The target is a STAS domain-containing protein from Streptomyces.

Target sequence: MVEIRGTIDLSTVPEIQVHTDAATAPHRAEVIVDLRPVQFLDCSALGLLCRARRRAVERDGRLALVCVRPWHLRILEATGLKELFRPLATVEEALKRKH

Starting minibinder sequence: PRELIKIAKKIISKAKNEAGKKEARFILSILVGGALAWDDDDIREIVEAAMKKLGRENGVSKKEAKELADELSDILIAIKAAN

Computed backbone of the complex, before any changes:
Amino acid sequence: MVEIRGTIDLSTVPEIQVHTDAATAPHRAEVIVDLRPVQFLDCSALGLLCRARRRAVERDGRLALVCVRPWHLRILEATGLKELFRPLATVEEALKRKH
Amino acid sequence: PRELIKIAKKIISKAKNEAGKKEARFILSILVGGALAWDDDDIREIVEAAMKKLGRENGVSKKEAKELADELSDILIAIKAAN
């Protein structure tokens, strides 16, 4: 599970990407990205999320996204990514999908 | 650059009404604002998802949406490479 706190923007993405790359490196990794502690998220975060999902899928794993803030969901919806990520309200819901 | 403005106007022109044009402008601001931070694969994936959504909402065929996505992605990647 990857829990992200504070801000995702151009200045923080490289550090966060180290963690998401590591979490998605194993074969069949089941990764949960929890954005609930994130207060600010800009457009740069979309690349981080897409990269993490692509890495997981390429290795026969999966990525679950926990995201509840209306502004964050609005950005995902506008870009058509809400259908790709299908964000969940809780980590508990993400754990159920492990089946 | 002039190529980005051209493709942006083309994309906005595909919208059916003023609400669709406002949404297209918002989508474009996200794509242009984020592209410098994304790798090339991310640019293509995000732009394609966005153009397909815009196309469904405005009656643009899947083929035309893909062509718009490819054109916009090529331009954004070129701009990123120049910076």
């Amino acid at each position: 599970m990857v829990e992200i706190r504070g801000t995702i923007d151009l200045s923080t993405v490289p550090e966060i990407q180290v963690h998401t790359d590591a979490a998605t490196a194993p074969h069949r990794a089941e990764v949960i990205v929890d954005l609930r502690p994130v207060q600010f998220l800009d457009c740069s975060a979309l690349g981080l999320l897409c990269r993490a999902r692509r890495r997981a899928v390429e290795r026969d794993g999966r990525l679950a996204l926990v995201c509840v803030r209306p502004w964050h969901l609005r950005i995902l919806e506008a870009t058509g990514l809400k259908e790709l990520f299908r964000p969940l309200a809780t980590v508990e819901e993400a754990l159920k999908r492990k089946h | 650059p002039r190529e980005l403005i051209k493709i942006a106007k083309k994309i906005i022109s595909k919208a059916k009404n003023e609400a669709g044009k406002k949404e297209a402008r918002f989508i474009l601001s996200i794509l242009v604002g984020g592209a410098l931070a994304w790798d090339d694969d991310d640019i293509r994936e995000i732009v394609e998802a966005a153009m397909k959504k815009l196309g469904r909402e405005n009656g643009v065929s899947k083929k035309e949406a893909k062509e718009l996505a490819d054109e916009l992605s090529d331009i954004l990647i070129a701009i990123k490479a120049a910076n």

All structures and binding effects described here were inferred by computation, not observed in experiments.

## Round 1: Ile30Leu

Changing Ile30 to leucine in the binder's second helix was predicted to be harmless. Both side chains rested against the target's Cys43 and Thr79, suggesting that this patch accepted either branching pattern in a hydrophobic residue of this size. With nothing gained, the starting design was retained.

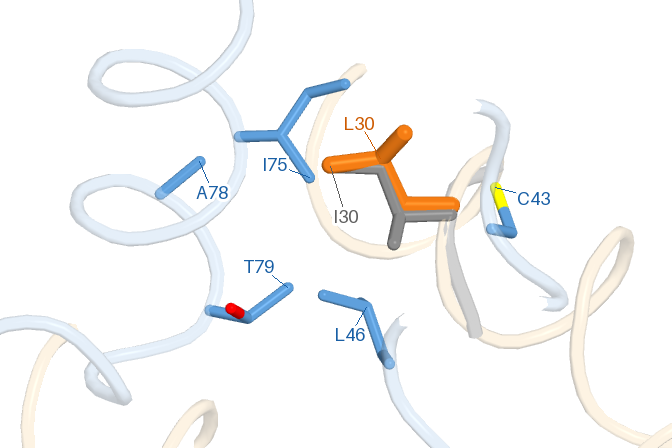
Ile30Leu beside target Cys43, Ile75 and Thr79, with the old side chain gray, the new one orange and target residues blue. Only one of the repeated predictions is pictured each time, with dashes for its possible hydrogen bonds; the text goes by what most predictions agree on, which may be fewer bonds.

## Round 2: Ile27Gln

With Ile27Gln, in the same helix, predicted binding was essentially unchanged. Isoleucine had leaned on the target's Ala78, whereas glutamine hydrogen-bonded to that residue's backbone, and binder Ile46 picked up a contact with target Thr79. The polar interaction seemed an even trade for the nonpolar one, and the change was not kept.

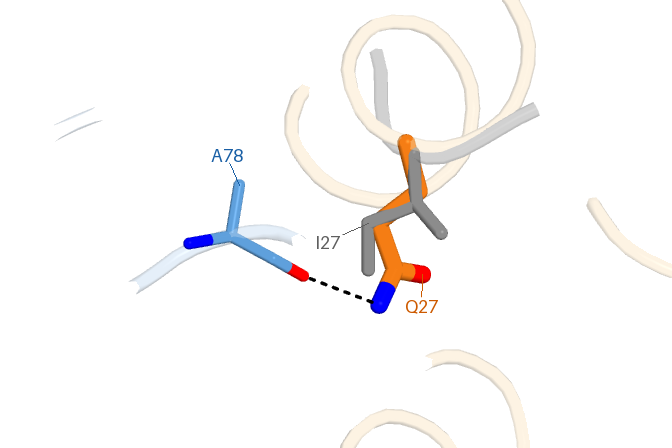
Ile27Gln and target Ala78.

## Round 3: Glu23Asp

The predicted effect of Glu23Asp, also in the second helix, was negative. Glutamate had formed a salt bridge with the target's Arg74, but aspartate made no lasting contact. It carries the same charge on a chain one carbon shorter, so it probably lacked the reach. Glu23 stayed.

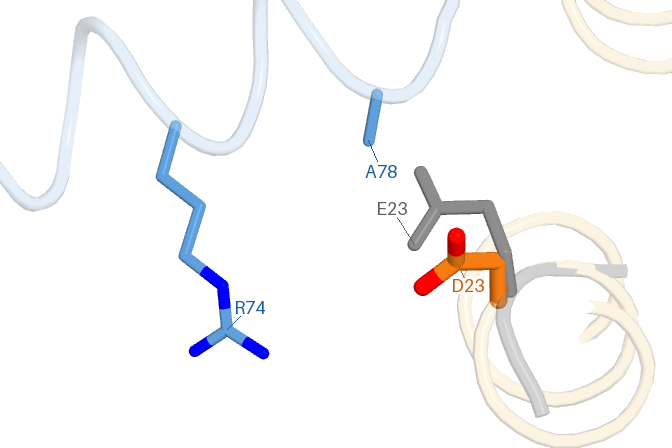
Glu23Asp near target Arg74 and Ala78.

## Round 4: Ala37Ser and Ala49Ser

Ala37Ser and Ala49Ser were made together, and computed binding went up. At the end of the binder's second helix, Ser37 touched target Ser44 just as alanine had. In the third helix, Ala49 had simply lain against target Gly80, while Ser49 hydrogen-bonded to the backbone of Thr79 and Gly80. A small hydroxyl suits exposed backbone, making this a plausible source of the gain, though neither change was tested alone. This became the best design so far.

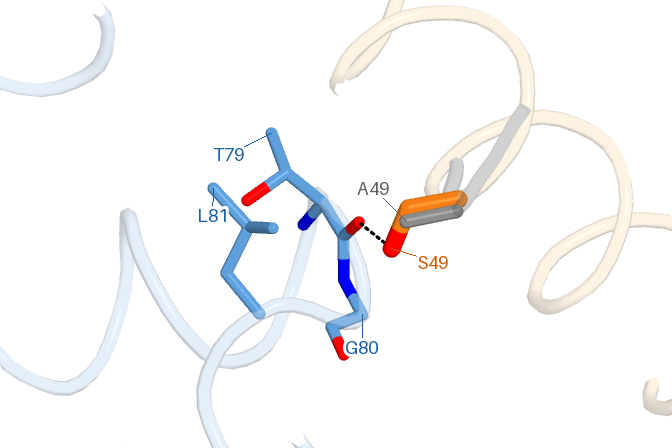
Ala49Ser beside target Thr79, Gly80 and Leu81.

## Round 5: Glu23Tyr

Glu23Tyr reduced predicted binding relative to the new best design. The tyrosine settled against the target's Ala78, and the salt bridge to Arg74 disappeared. An aromatic contact with so small a side chain apparently could not replace the charge pair, and the change was dropped.

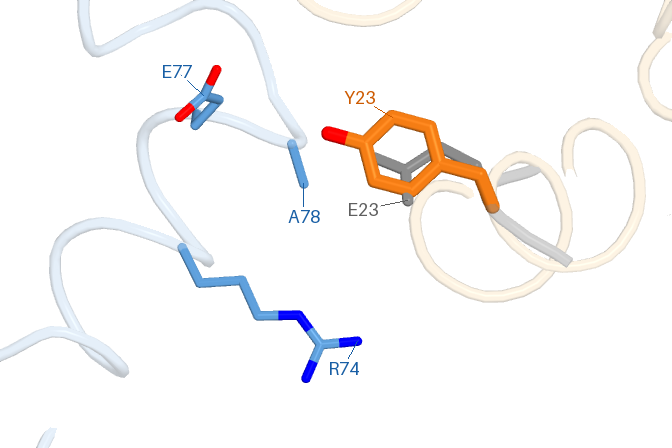
Glu23Tyr with target Arg74, Glu77 and Ala78.

## Round 6: Asp42Tyr and Ile46Thr

Together, Asp42Tyr and Ile46Thr in the third helix were predicted to be very harmful. Asp42 had touched target Gly47 and paired with Arg54, while Ile46 had nestled among target Leu46, Cys50, Thr79 and Leu81. The altered binder could not be placed reliably, so its contacts were unknown. Added bulk at 42 or a smaller, more polar residue on the hydrophobic patch could have been responsible. Neither was kept.

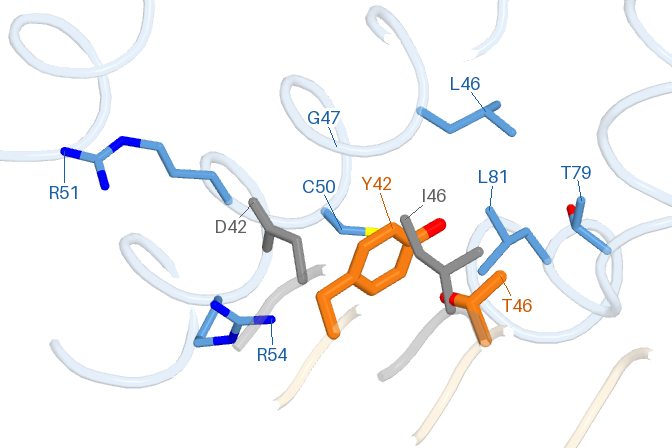
Asp42Tyr and Ile46Thr with target Leu46, Cys50, Arg54 and Leu81.

## Round 7: Ala50Asp

Computed binding fell sharply with Ala50Asp in the third helix. Alanine had sat against the target's Thr79, close enough for their backbones to hydrogen-bond. No trustworthy arrangement emerged for the variant, but a larger, charged side chain would probably be hard to accommodate at such close quarters. Alanine was retained.

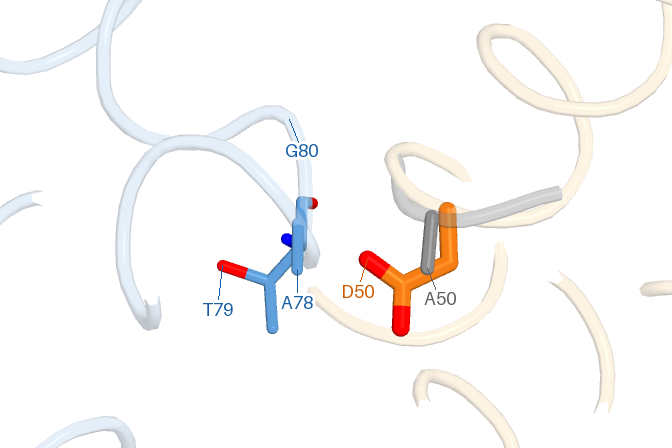
Ala50Asp near target Ala78, Thr79 and Gly80.

## Round 8: Ile27Thr and Asp42Lys

Combining Ile27Thr with Asp42Lys had a strongly negative predicted effect. Thr27 hydrogen-bonded to the backbone of target Ala78, much as glutamine had. Lys42 lay against target Cys50 and Arg51, giving up the salt bridge to Arg54. Binder Asp39 also lost its bridge to Arg54, and binder Lys53 its contact with Ala78. A positive charge among arginines was the likelier culprit, although the pair was never separated. Both changes were discarded.

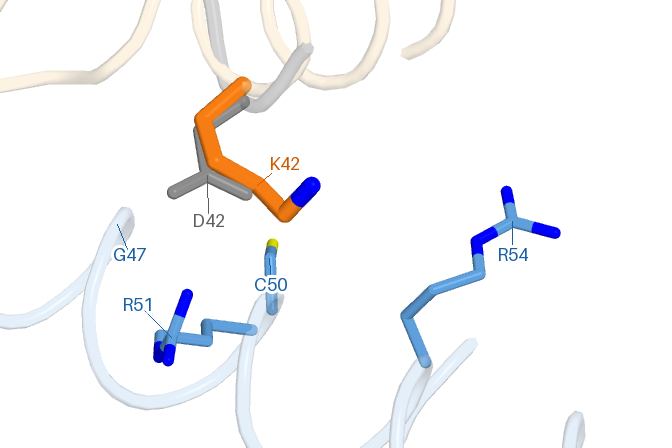
Asp42Lys with target Cys50, Arg51 and Arg54.

## Round 9: Trp38Leu

Trp38Leu, in the loop between the binder's second and third helices, was predicted to be harmful. Tryptophan had covered target Cys43, Leu46 and Gly47 and hydrogen-bonded to the Cys43 backbone. Leucine, smaller and lacking a side-chain donor, touched only Cys43. Binder Asp39 also parted from target Arg54, and binder Ile46 from target Leu81, suggesting that the indole helped seat its neighbours. Trp38 stayed.

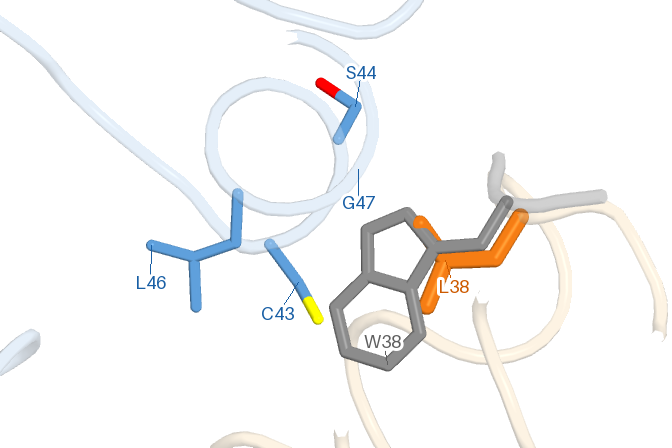
Trp38Leu against target Cys43, Ser44, Leu46 and Gly47.

## Round 10: Ala50Val

Predicted binding was reduced by Ala50Val. Valine preserved both the backbone hydrogen bond and the side-chain contact with target Thr79. Elsewhere, binder Asp39 gained a salt bridge to target Arg51, but binder Ile46 lost touch with target Leu81. The extra bulk may have nudged the helix, which would fit with aspartate's result in suggesting little room here. The change was not adopted.

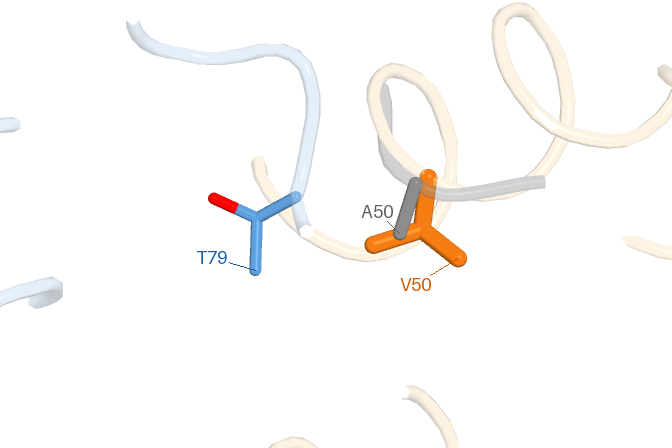
Ala50Val and target Thr79.

## Round 11: Asp42Ser

For Asp42Ser alone, the predicted effect was positive. Serine gave up the contact with target Gly47 and replaced the salt bridge to Arg54 with a hydrogen bond, while binder Asp39 gained a bridge to target Arg51. Position 42 therefore did not seem to need a charge. A small polar residue may have let the nearby acids engage the arginines more comfortably, though that same Asp39 bridge had not rescued Ala50Val. Ser42 joined the best design so far.

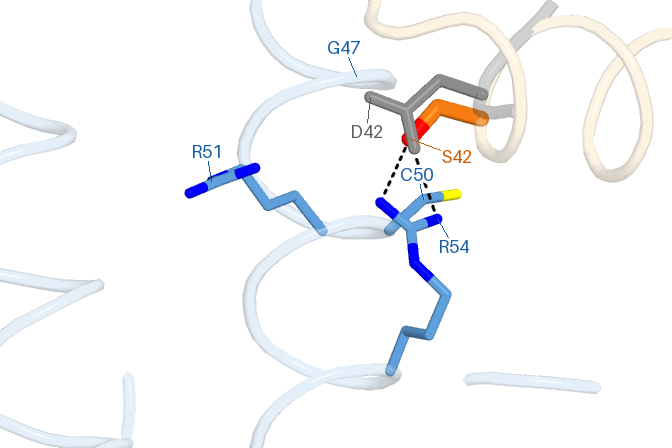
Asp42Ser with target Gly47, Arg51 and Arg54.

## Round 12: Ile30Leu

Tried again on the updated design, Ile30Leu left predicted binding about the same. Isoleucine had by now been touching target Cys43, Ile75 and Thr79. Leucine held on to Cys43 and Ile75 but not Thr79, and binder Arg56 formed a salt bridge with target Glu83. The isomers again looked interchangeable, and isoleucine remained.

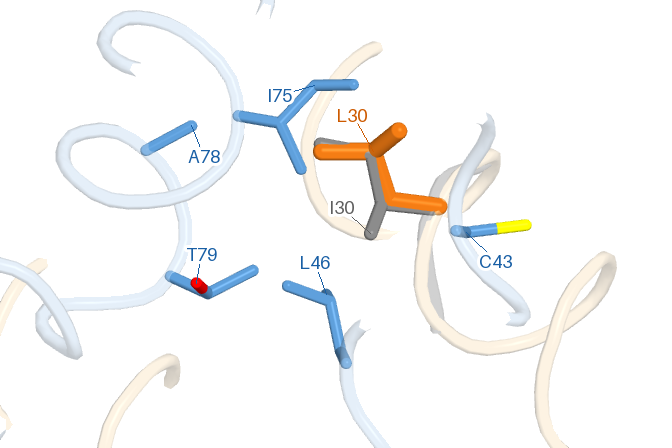
Ile30Leu among target Cys43, Ile75 and Thr79.

## Round 13: Ile46Met

Ile46Met sent computed binding steeply down. Methionine still reached target Leu46, Cys50 and Leu81, but lost isoleucine's contact with Thr79, and binder Trp38 came away from target Leu46. Those modest losses only partly explained so large a drop. The site probably depended on isoleucine's compact, branched shape as well as its hydrophobicity, and Ile46 was kept.

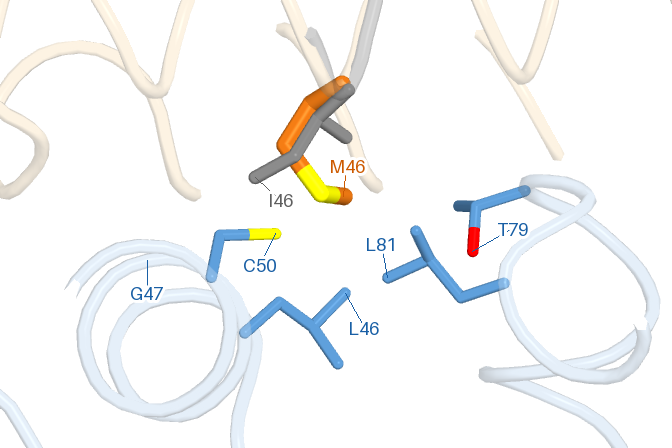
Ile46Met among target Leu46, Cys50, Thr79 and Leu81.

## Round 14: Glu23Ile

Glu23Ile was predicted to be harmful. The salt bridge to target Arg74 vanished, and isoleucine found no stable partner in its place. Taken with aspartate and tyrosine, this suggested that the position needed both negative charge and glutamate's length. The change was set aside.

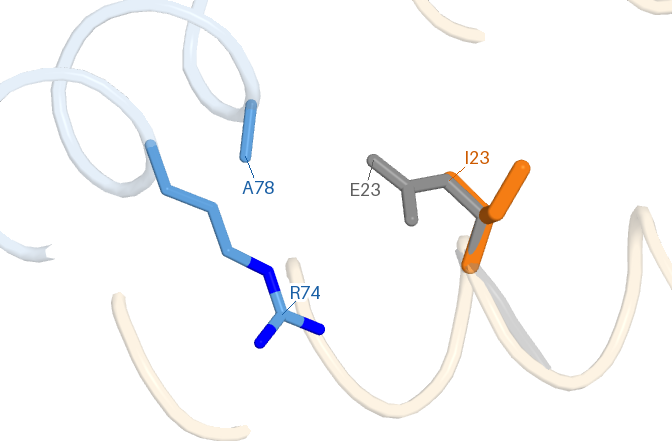
Glu23Ile near target Arg74 and Ala78.

## Round 15: Glu45Tyr and Ile46Leu

When Glu45Tyr was paired with Ile46Leu in the third helix, predicted binding was greatly reduced. Position 45 exchanged its salt bridge with target Arg54 for contacts with Leu81 and Leu84. The binder's new leucine retained target Leu46, Cys50 and Leu81 but, like methionine, missed Thr79. Either the lost charge or the altered shape could have contributed, and neither change went forward.

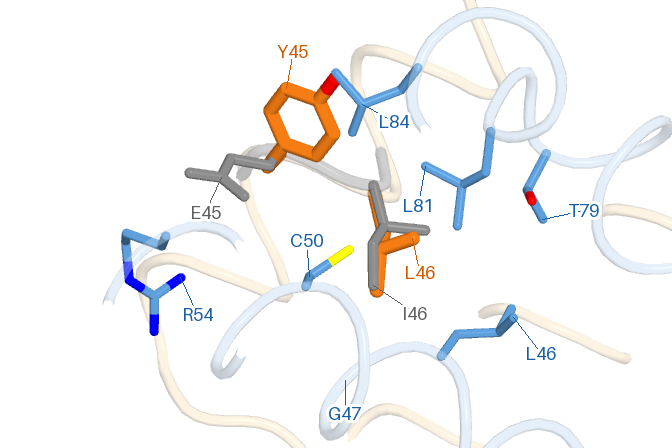
Glu45Tyr and Ile46Leu with target Cys50, Arg54, Thr79, Leu81 and Leu84.

## Round 16: Ile27Gln, Ile30Leu and Ala35Tyr

Three changes in the second helix, Ile27Gln, Ile30Leu and Ala35Tyr, were together predicted to be helpful. Gln27 again swapped a nonpolar contact with target Ala78 for a hydrogen bond to its backbone, and Leu30 maintained the contacts with target Cys43, Ile75 and Thr79. Tyr35, like the alanine before it, did not consistently touch the target, while binder Ser37 lost contact with target Ser44. The first two changes had been neutral separately on earlier designs, and the contacts did not reveal why the combination did better. All three entered the best design so far.

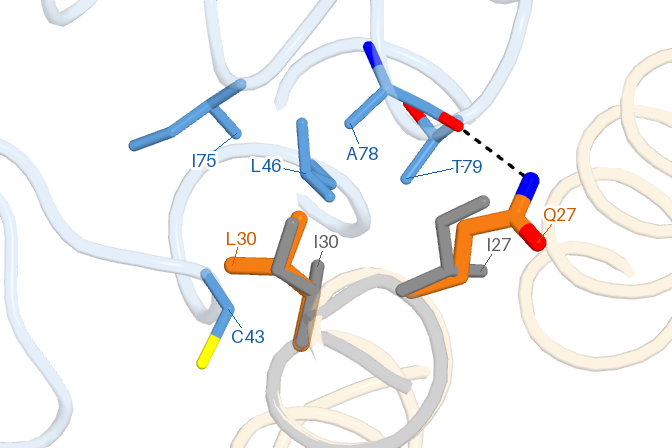
Ile27Gln and Ile30Leu with target Cys43, Ile75, Ala78 and Thr79.

## Round 17: Glu23Leu and Gly34Leu

The predicted effect of Glu23Leu with Gly34Leu was severely negative. Glu23 had paired with target Arg74, and Gly34, further along the second helix, had just grazed target Cys43. The modelled complex was too uncertain to interpret. Leucine could not supply the salt bridge, and a side chain at 34 may also have crowded the target, but their shares could not be separated. Both were dropped.

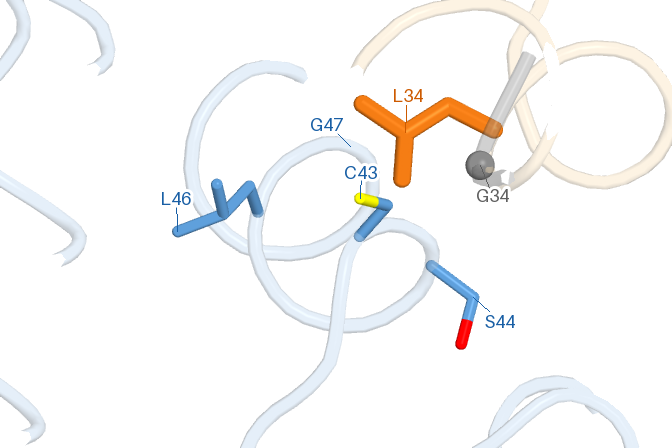
Gly34Leu near target Cys43, Ser44, Leu46 and Gly47.

## Round 18: Glu45Asp, Ser49Phe and Lys53Tyr

Computed binding went down with Glu45Asp, Ser49Phe and Lys53Tyr, all in the third helix. Glu45 had touched target Cys50 and bridged to Arg53 and Arg54, whereas the shorter aspartate only brushed Arg54. Phe49 traded serine's backbone hydrogen bonds for contacts with target Gly80, Leu81 and Leu84. Tyr53 lay along target Glu77, Ala78 and Gly80 as lysine had, and binder Ile46 lost target Thr79. The added aromatic surface seemingly failed to repay these losses, though no single change could be blamed. None was retained.

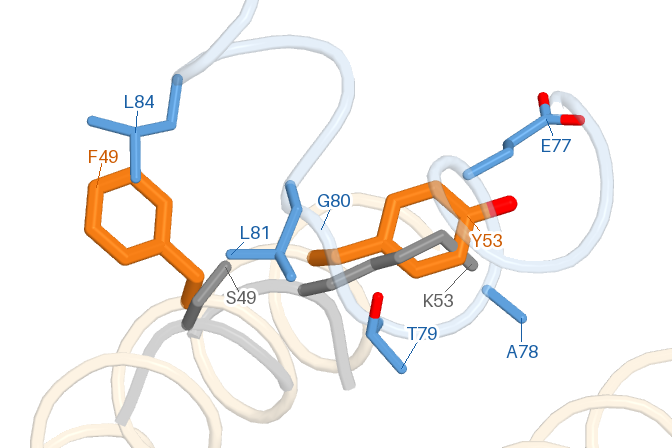
Ser49Phe and Lys53Tyr with target Glu77, Gly80, Leu81 and Leu84.

## Round 19: Leu30Val, Ile46Ser and Lys53Gln

Leu30Val, Ile46Ser and Lys53Gln together cut predicted binding drastically. The original residues had covered the target's hydrophobic surface around Cys43, Ile75, Leu46 and Leu81, and its Glu77 to Gly80 segment. The variant yielded no dependable binding geometry. Shrinking both aliphatic side chains probably removed too much packing, with Ile46Ser a natural suspect given methionine's result, but this round could not isolate it. The changes were discarded.

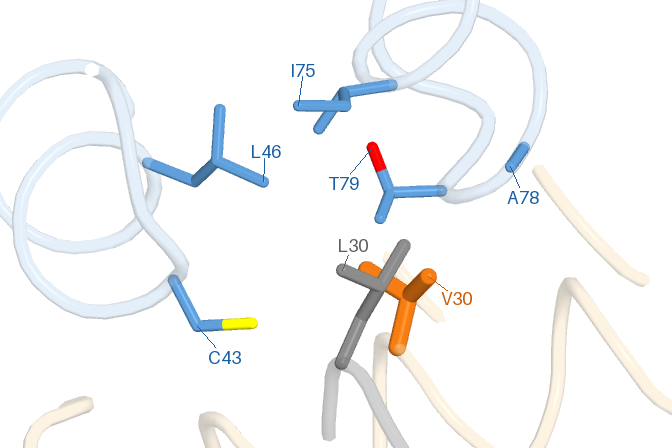
Leu30Val near target Cys43, Ile75 and Thr79.

## What the target wants from a binder

The best design overall came from round 16. It carried Ile27Gln, Ile30Leu, Ala35Tyr, Ala37Ser, Asp42Ser and Ala49Ser, had a confidently modelled interface, and was predicted to bind far better than the starting design.

Final sequence: PRELIKIAKKIISKAKNEAGKKEARFQLSLLVGGYLSWDDDSIREIVESAMKKLGRENGVSKKEAKELADELSDILIAIKAAN

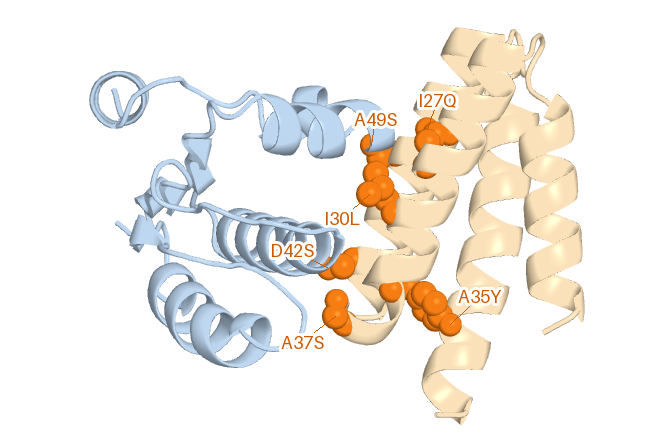
The final complex, with the target pale blue, the binder pale orange and side chains that differ from the start as orange spheres.

The predictions favor a closely fitted hydrophobic centre. On the binder, that means isoleucine at 46 against target Leu46, Cys50, Thr79 and Leu81, tryptophan at 38 over target Cys43 and Gly47, and leucine or isoleucine at 30. Binder Phe26 also lay against target Trp71, Arg74 and Ala78, but was never varied.

Around that centre, they favor glutamate at binder position 23 for target Arg74, and a small polar serine at 42 for Arg54. Binder Asp39 and Glu45 complemented the target's Arg51, Arg53 and Arg54, although their individual value was not isolated. Along the target's Ala78 to Gly80 backbone, the preferred design offered alanine at 50 for close approach and hydrogen-bond donors at 27 and 49, both adopted alongside other changes.

The predictions argue against shortening or neutralizing binder Glu23, reshaping Ile46, shrinking Trp38 or enlarging Ala50. On the weaker evidence of combined changes, they also discourage bulk at 34, a large or positive residue at 42, and trading the polar contacts at 45 and 49 for aromatic rings.